# Reading an antibody interface on a glutaredoxin domain

The target, a glutaredoxin domain-containing protein: MPPFLKPNCENKMEFYMVYGITDCPACLRACALLMENEKEYVFVETDFSSTYRKQLKEQFKWNTFPIIVIIKEGGEEVIGGYTDLEYVIKKESIAPT

The starting antibody Fv: VH: EVQLEQSGAELMKPGASVKISCKATGYTLDDYFTEWIKQRPGHSLEWIGEIYAGEGFAYYNEKVKGKVTFTADASSNTAYMQLSSLTSEDSAVYYCARTSPRDNYWGQGTTLTVSS VL: DIELTQSPATLSVTPGDSVSLSCRASQSVSSNLHWYQQKSHESPRLLIKYATSLESGIPSRFSGSGSGTDFTLSINSVETEDFGVYFCQQTVQPLRTFGGGTKLDIK

This is the structural model for those sequences.
Amino acid sequence: MPPFLKPNCENKMEFYMVYGITDCPACLRACALLMENEKEYVFVETDFSSTYRKQLKEQFKWNTFPIIVIIKEGGEEVIGGYTDLEYVIKKESIAPT
Amino acid sequence: EVQLEQSGAELMKPGASVKISCKATGYTLDDYFTEWIKQRPGHSLEWIGEIYAGEGFAYYNEKVKGKVTFTADASSNTAYMQLSSLTSEDSAVYYCARTSPRDNYWGQGTTLTVSS
Amino acid sequence: DIELTQSPATLSVTPGDSVSLSCRASQSVSSNLHWYQQKSHESPRLLIKYATSLESGIPSRFSGSGSGTDFTLSINSVETEDFGVYFCQQTVQPLRTFGGGTKLDIK
């Protein structure tokens, strides 16, 4: 499939980044919610580096895990934590586009 | 015609609770989110949160956690915001609104004054 | 929380002047930036949605530009009914936030 067949469809390329910690119930709930709603996501396991976790909190201006970011054609947008993701997903399901 | 009509001004003492109403006409409240916004004198607008009355699903600004509760009554087509443990910091004009990509409707505002 | 910083805080002009109001976000809001006008004792009125889209019923002398973090509301040839306070609002995050406002006064 030639890659140039998709250049003009701007609403196709969105996915979620879930920065989290293993053994984190809210992180697991976020991934489950995304999976149940057929959202593409990447879970980034951050257990191995306290320095990296600090950098993520500073970069995204969010102090708890999970840190959830949506990646869109126009750039990245910070959603927040699980409660914020739940709100975004619920609002989409109530008011379909 | 869509309209949001809010209850009248309230004068309250510290420590009390108050319930502000927002009656929707021209549409069914249960089908939309209803937002609440605070504006203190000399301050900007502060978004408090919103409720989807059809499922009782609410989202709150973390700064108002434990202060504010949203409810709704389908039979009267009315949304409510209750504020508890009132202090002078709660003195403000409160708006209800329905905003979306296509819609922008605001209530007229309800002035709350909390004085000792 | 996304902070929106509006400048100037107050702008005094004569009717007929053209003005630009600034709103800067602490992080990218993409194009999810909206402009409201509020006159004394009134609820806010939407002027511009999604940075550049003029709301129905708003005079064409109002326009918006920008994306990301830096946004401008422009008013060509200010009229007497334009005096009041202007707020920007972001809706990119679940928690919506407003700027501190710019007061447009008659000189």

The site includes a helix from Thr83 to Ile94, strands around Glu77, and a patch around Lys61. The heavy chain meets the helix, while the light chain reaches both helix and strand. Antibody residues carry H: or L:, target residues have no prefix, and numbering runs sequentially along each chain.

All structures and outcomes here are computed at the binding interface, not measured. Each candidate is compared with the working design, the best so far.

## 1. What does H:Tyr52Asp + H:Phe57Ile do?

The predicted effect is strongly negative. H:Tyr52 normally rests on Ile94, and H:Phe57 on Tyr87 and Lys90. The candidate has no reliable placement, perhaps because smaller side chains cannot cover the helix as these rings do.

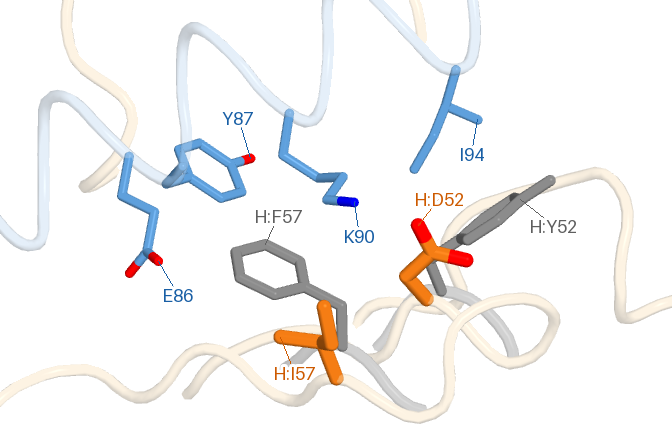
H:Tyr52Asp + H:Phe57Ile overlaid on the earlier pose near Tyr87, Lys90 and Ile94, with old side chains gray, new ones orange and target residues blue. These views use one predicted model apiece and draw its polar contacts as dashes; the description keeps to bonds found in a majority of the models.

## 2. How does H:Glu55Asp fare?

It is predicted to improve binding and becomes the working design. Either acid forms a salt bridge with Lys90, but H:Tyr52 now also packs against that lysine. The shorter side chain may draw the loop closer.

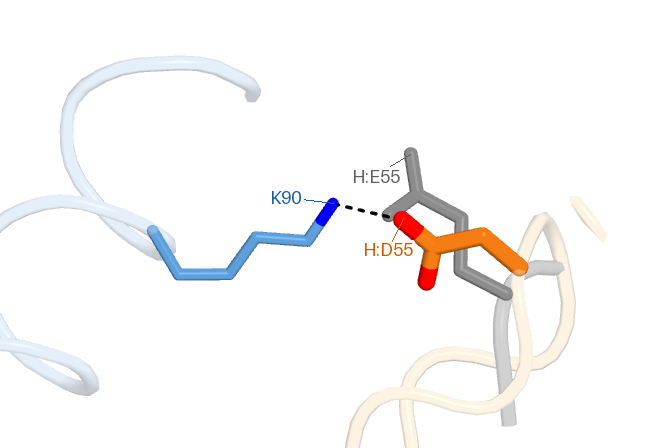
H:Glu55Asp beside Lys90.

## 3. What about H:Phe33Asp + H:Glu50Met + H:Tyr59Leu + L:Gln93Tyr?

Predicted binding falls sharply, and the complex cannot be modelled with confidence. The mutations remove the H:Phe33 ring from Lys90, Lys91 and Ile94, the H:Glu50 charge from Lys91, and the H:Tyr59 hydroxyl from Asp84. L:Gln93 only grazed Val78. No single change can be blamed.

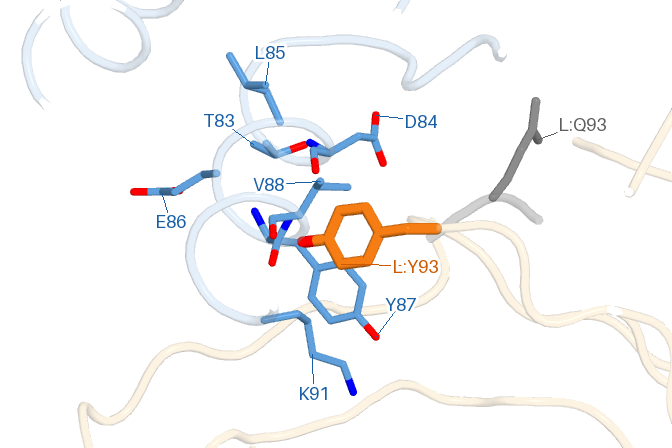
L:Gln93Tyr overlaid on the earlier pose near Asp84, Tyr87 and Val88.

## 4. What follows from H:Tyr52Trp + H:Asp55Tyr?

The predicted effect is strongly negative, leaving the pose uncertain. Tyrosine cannot replace the salt bridge to Lys90, and tryptophan may crowd the space beside Lys90 and Ile94.

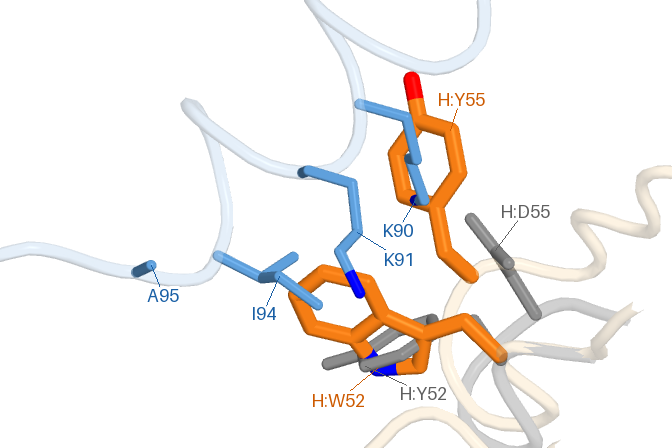
H:Tyr52Trp + H:Asp55Tyr overlaid on the earlier pose near Lys90 and Ile94.

## 5. Does H:Asp31Glu + L:Gln93Arg change anything?

The predicted effect is positive, and both mutations stay. H:Glu31 just reaches Ile94, where aspartate had no steady contact. L:Arg93 packs against Val78, which glutamine only brushed. Longer reach plausibly helps, though the contributions cannot be separated.

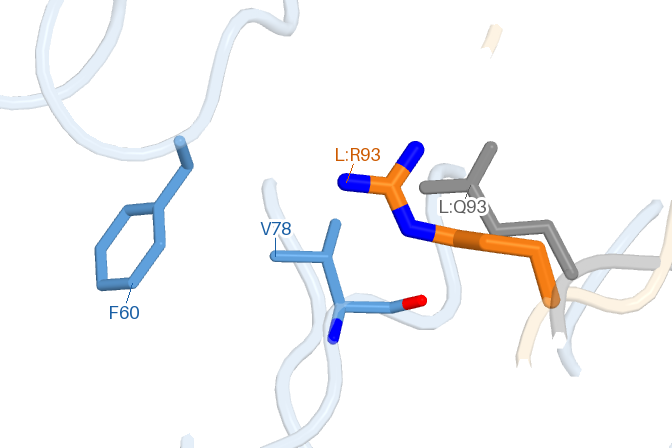
L:Gln93Arg near Phe60 and Val78.

## 6. What does L:Ser30Arg do?

Predicted binding is essentially unchanged, so the mutation is not kept. Serine had no steady partner, whereas arginine packs against Glu77 and forms a salt bridge with it. L:Arg96 also gains a hydrogen bond to Tyr87. Repulsion between the new arginine and nearby Lys72 may offset these gains.

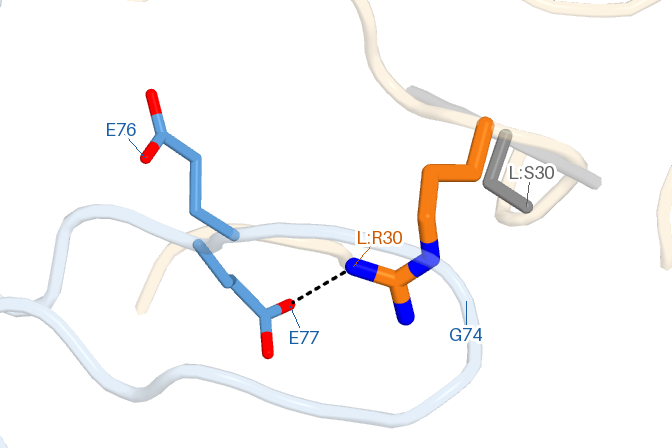
L:Ser30Arg near Gly74, Glu76 and Glu77.

## 7. How does H:Tyr32Asn + H:Tyr59Trp compare?

It is predicted to impair binding. Neither residue at H:32 touches the target steadily. H:Trp59 still packs on Tyr87 and hydrogen-bonds to the Thr83 backbone, but loses tyrosine's hydrogen bond and packing with Asp84, a likely cost.

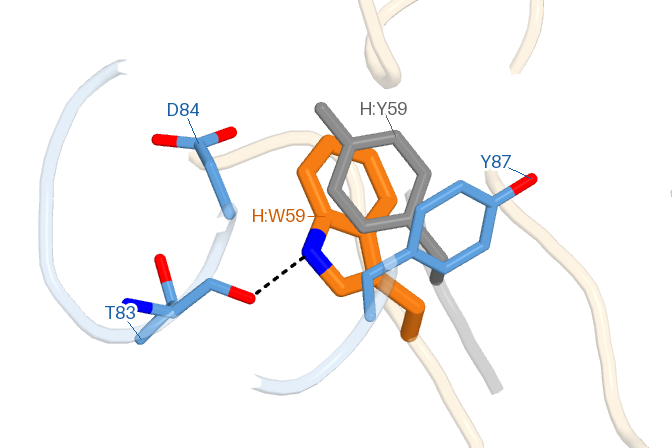
H:Tyr59Trp near Thr83, Asp84 and Tyr87.

## 8. What comes of H:Arg102Gly + L:Ser30Arg + L:Asn32Lys?

This candidate is predicted to improve binding and becomes the working design. L:Lys32 forms a salt bridge with Glu77, which asparagine hardly touched, despite sitting near Lys72. L:Arg30 also pairs with Glu77, packs on Gly75 and hydrogen-bonds to the Gly74 backbone. H:102 has no steady contact before or after.

Since L:Ser30Arg alone was neutral, the gain seems to need at least one of its companions.

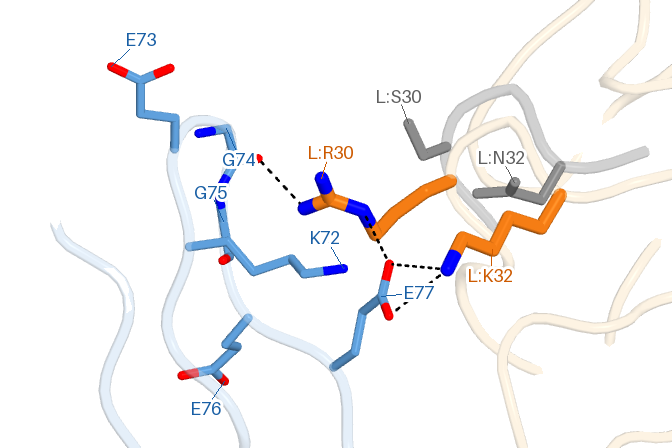
L:Ser30Arg + L:Asn32Lys near Lys72, Gly74, Gly75 and Glu77.

## 9. And H:Pro101Lys + H:Asp103Gly + L:Ser53Thr?

The predicted effect is neutral, and the working design stands. None of these positions had a steady contact. H:Lys101 now hydrogen-bonds to the backbone of Ile94 and Ala95, and L:Arg93 to that of Val78. The contacts do not explain why no benefit follows.

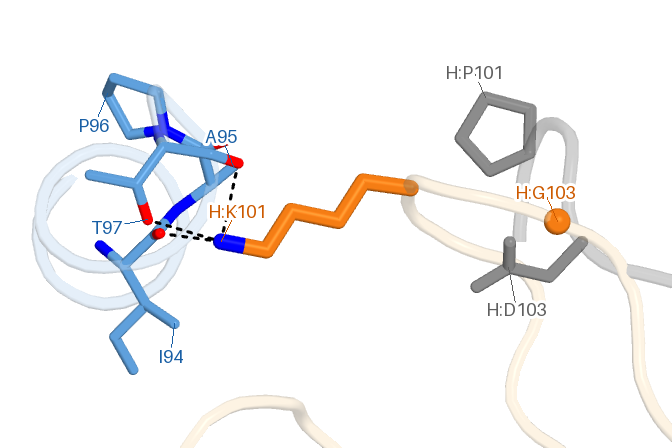
H:Pro101Lys + H:Asp103Gly near Ile94 and Ala95, with the old binder overlaid on the new pose.

## 10. What happens with H:Glu50Ile + H:Ser100Gly + L:Arg93Phe?

Binding is predicted to suffer badly, and no dependable pose emerges. Isoleucine can supply neither the H:Glu50 hydrogen bond to Tyr87 nor its salt bridge to Lys91. Phenylalanine lacks the donors that let L:Arg93 bond to the Phe60 backbone. These polar losses probably outweigh changing H:Ser100, which only skimmed Lys91.

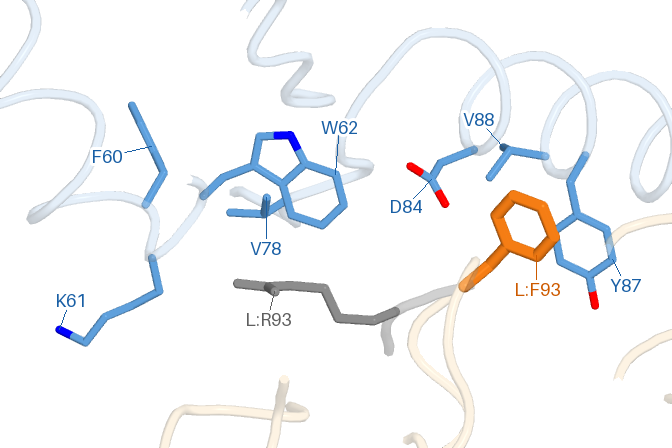
L:Arg93Phe overlaid on the earlier pose near Phe60, Lys61 and Val78.

## 11. Where does H:Tyr52Val + H:Tyr59Ala lead?

The predicted effect is strongly negative. H:Val52 scarcely reaches Lys90 and Ile94, while H:Ala59 keeps Tyr87 but loses Thr83 and Asp84. Farther away, L:Arg30 loses its packing and L:Lys32 its salt bridge, suggesting that the tyrosines help position the whole antibody.

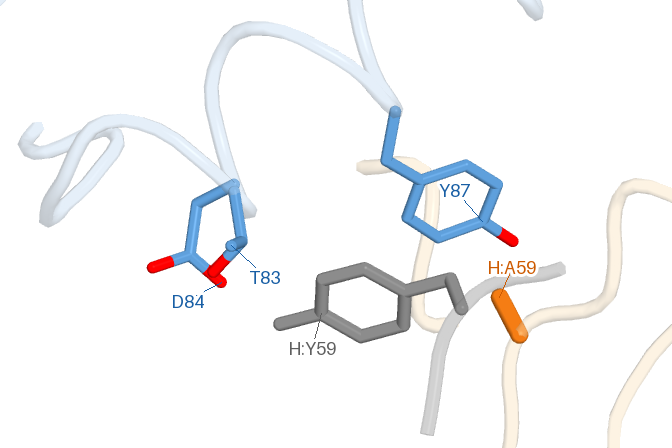
H:Tyr59Ala near Thr83, Asp84 and Tyr87.

## 12. What does H:Asp55Glu + L:Lys32Asn do?

Restoring these starting residues is predicted to impair binding severely. H:Glu55 keeps the salt bridge to Lys90, but H:Phe33 and H:Tyr52 stop packing on that lysine. L:Asn32 loses Glu77. Both changes may contribute, consistent with candidates 2 and 8.

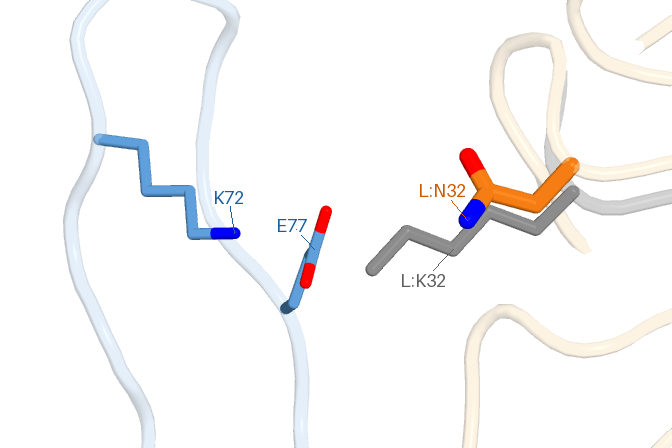
L:Lys32Asn near Lys72 and Glu77.

## 13. How about H:Phe33Asp + H:Phe57Arg + L:Arg93Tyr + L:Pro94Lys?

The predicted effect is strongly negative, with no trustworthy pose. Charges replace both phenylalanines along the helix and the proline nestled against Ile79, Asp84 and Tyr87. Burying charge there is probably costly, and the arginine that bonded to the Phe60 backbone is gone too.

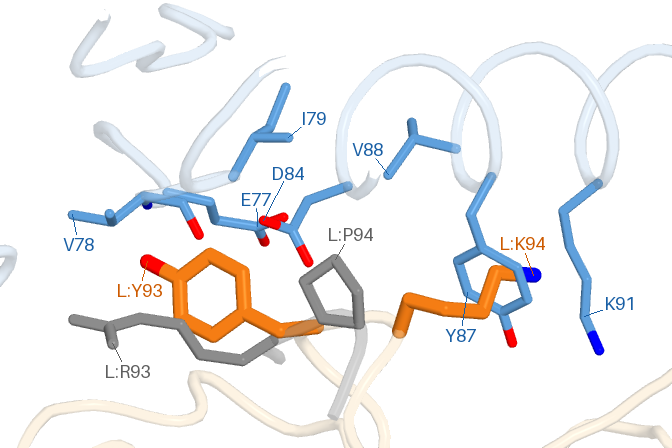
L:Arg93Tyr + L:Pro94Lys overlaid on the earlier pose near Val78, Ile79, Asp84 and Tyr87.

## 14. What results from H:Asp30Thr + H:Pro101Lys + H:Asp103Gly + L:Ser31Thr?

Predicted binding improves, and all four mutations are carried forward. H:Lys101 packs on Ala95, while the other mutated positions remain without steady contacts. L:Arg93 gains a hydrogen bond to the Val78 backbone, and H:Phe33 loses Lys90.

Candidate 9 shared the H:101 and H:103 mutations without benefit, so the accompanying changes may matter, although the contacts do not show how.

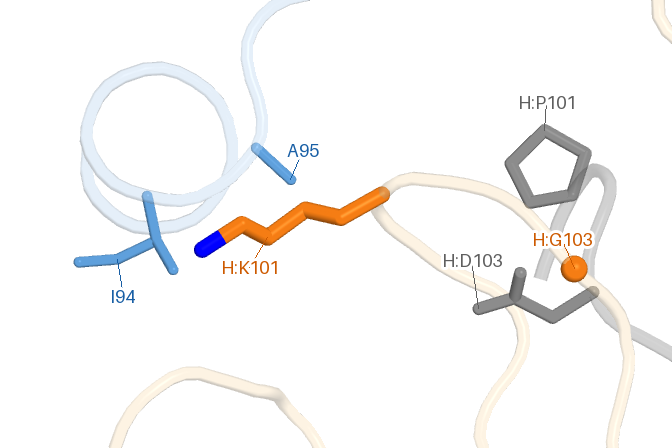
H:Pro101Lys + H:Asp103Gly near Ile94 and Ala95, with the old binder overlaid on the new pose.

## 15. How does H:Glu50Asn + L:Arg30Asn fare?

It is predicted to impair binding greatly. H:Asn50 still hydrogen-bonds to Tyr87 but loses the packing there and the salt bridge to Lys91. L:Asn30 offers only a hydrogen bond to Glu77, giving up Gly74 and Gly75. Neutral amides appear to be poor substitutes for these longer, charged side chains.

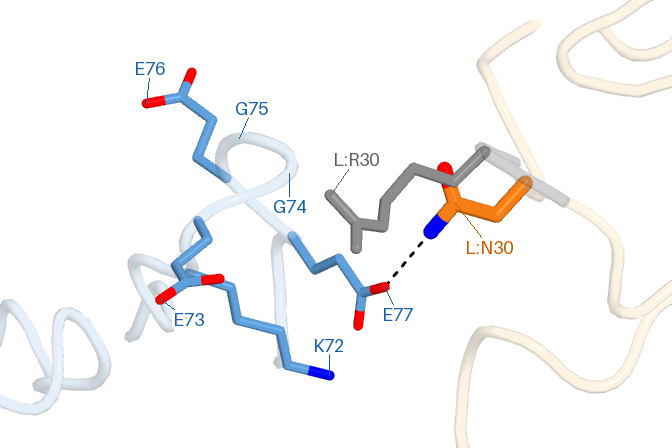
L:Arg30Asn near Gly74, Gly75 and Glu77.

## 16. What about H:Phe57Asp + H:Tyr59His?

The predicted effect is strongly negative, and the placement becomes uncertain. Aspartate replaces a ring that lay against Glu86, Tyr87 and Lys90, and may be repelled by Glu86. Histidine may be too short to reach Asp84 as tyrosine did.

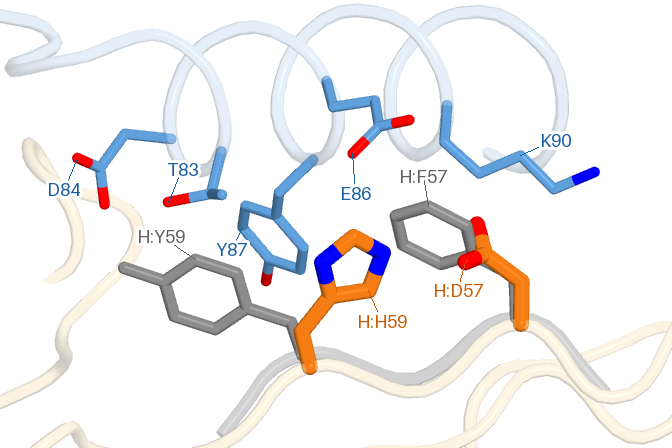
H:Phe57Asp + H:Tyr59His overlaid on the earlier pose near Asp84, Glu86, Tyr87 and Lys90.

## 17. What follows from H:Phe33Gln + L:Gln27Val + L:Pro94Met + L:Arg96Tyr?

Predicted binding drops steeply, without a reliable pose. H:Phe33 had covered Lys91 and Ile94, L:Gln27 touched Lys61, and L:Pro94 and L:Arg96 both met Tyr87. Tyrosine removes a like charge near Lys91, but any relief is apparently outweighed by the combined disruption.

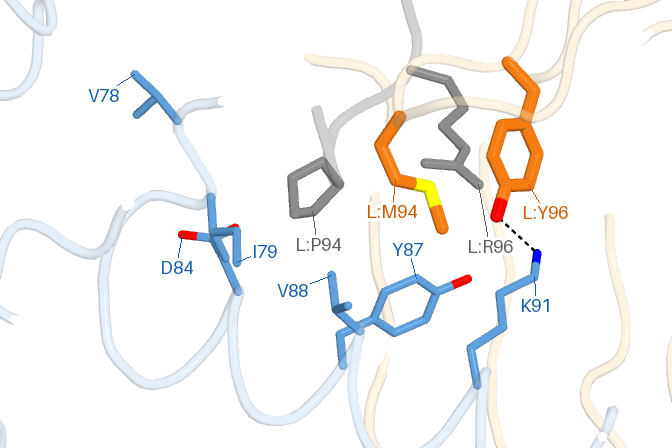
L:Pro94Met + L:Arg96Tyr near Ile79, Tyr87 and Lys91.

## 18. What does H:Tyr59Arg + L:Arg30Glu do?

The predicted effect is strongly negative, and no convincing pose is found. L:Glu30 replaces the salt-bridge partner of Glu77 with a charge likely to repel it. H:Arg59 could in principle pair with Asp84, but lacks the ring that packed against Thr83 and Tyr87.

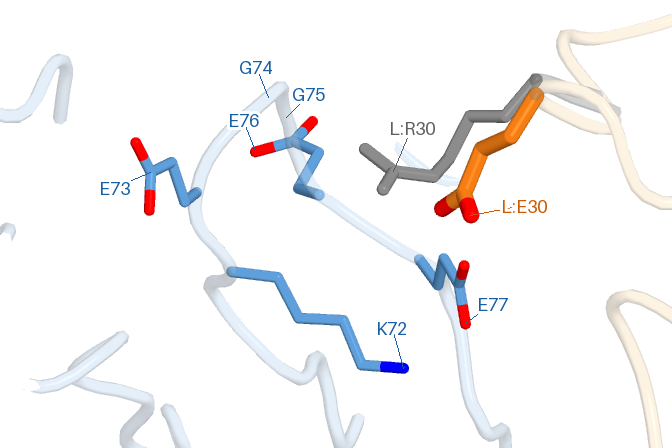
L:Arg30Glu overlaid on the earlier pose near Lys72, Gly74 and Glu77.

## The resulting design

Candidate 14 is the best overall, combining its own mutations with those of candidates 2, 5 and 8. Its interface is modelled confidently, and its predicted binding is far better than at the start.

Its sequence: VH: EVQLEQSGAELMKPGASVKISCKATGYTLTEYFTEWIKQRPGHSLEWIGEIYAGDGFAYYNEKVKGKVTFTADASSNTAYMQLSSLTSEDSAVYYCARTSKGGNYWGQGTTLTVSS VL: DIELTQSPATLSVTPGDSVSLSCRASQSVRTKLHWYQQKSHESPRLLIKYATSLESGIPSRFSGSGSGTDFTLSINSVETEDFGVYFCQQTVRPLRTFGGGTKLDIK

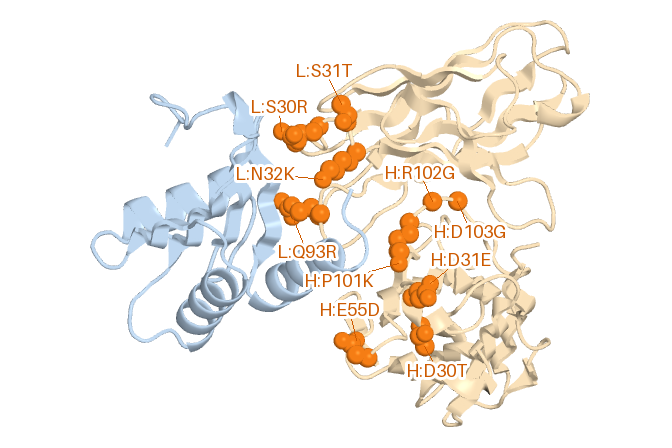
The final complex, with the target pale blue, the binder pale orange and side chains that differ from the start as orange spheres.

## What this target wants

Along the helix, the predictions favor aromatic rings at H:Phe33, H:Tyr52, H:Phe57 and H:Tyr59, covering Tyr87, Ile94 and the stems of Lys90 and Lys91, with H:Tyr59 also bonding to Asp84. Acids complete this face: H:Glu50 for Lys91 and the shorter H:Asp55 for Lys90. L:Pro94 and L:Arg96 help enclose Tyr87.

At the strands, they favor long, basic side chains: L:Arg30 and L:Lys32 together at Glu77, and L:Arg93 reaching the backbone of Phe60 and Val78.

They argue against shrinking, enlarging or charging the aromatic positions, neutralizing the salt bridges, or placing an acid opposite Glu77. Most of these changes were made in combination, so the overall pattern is firmer than the verdict on any one mutation.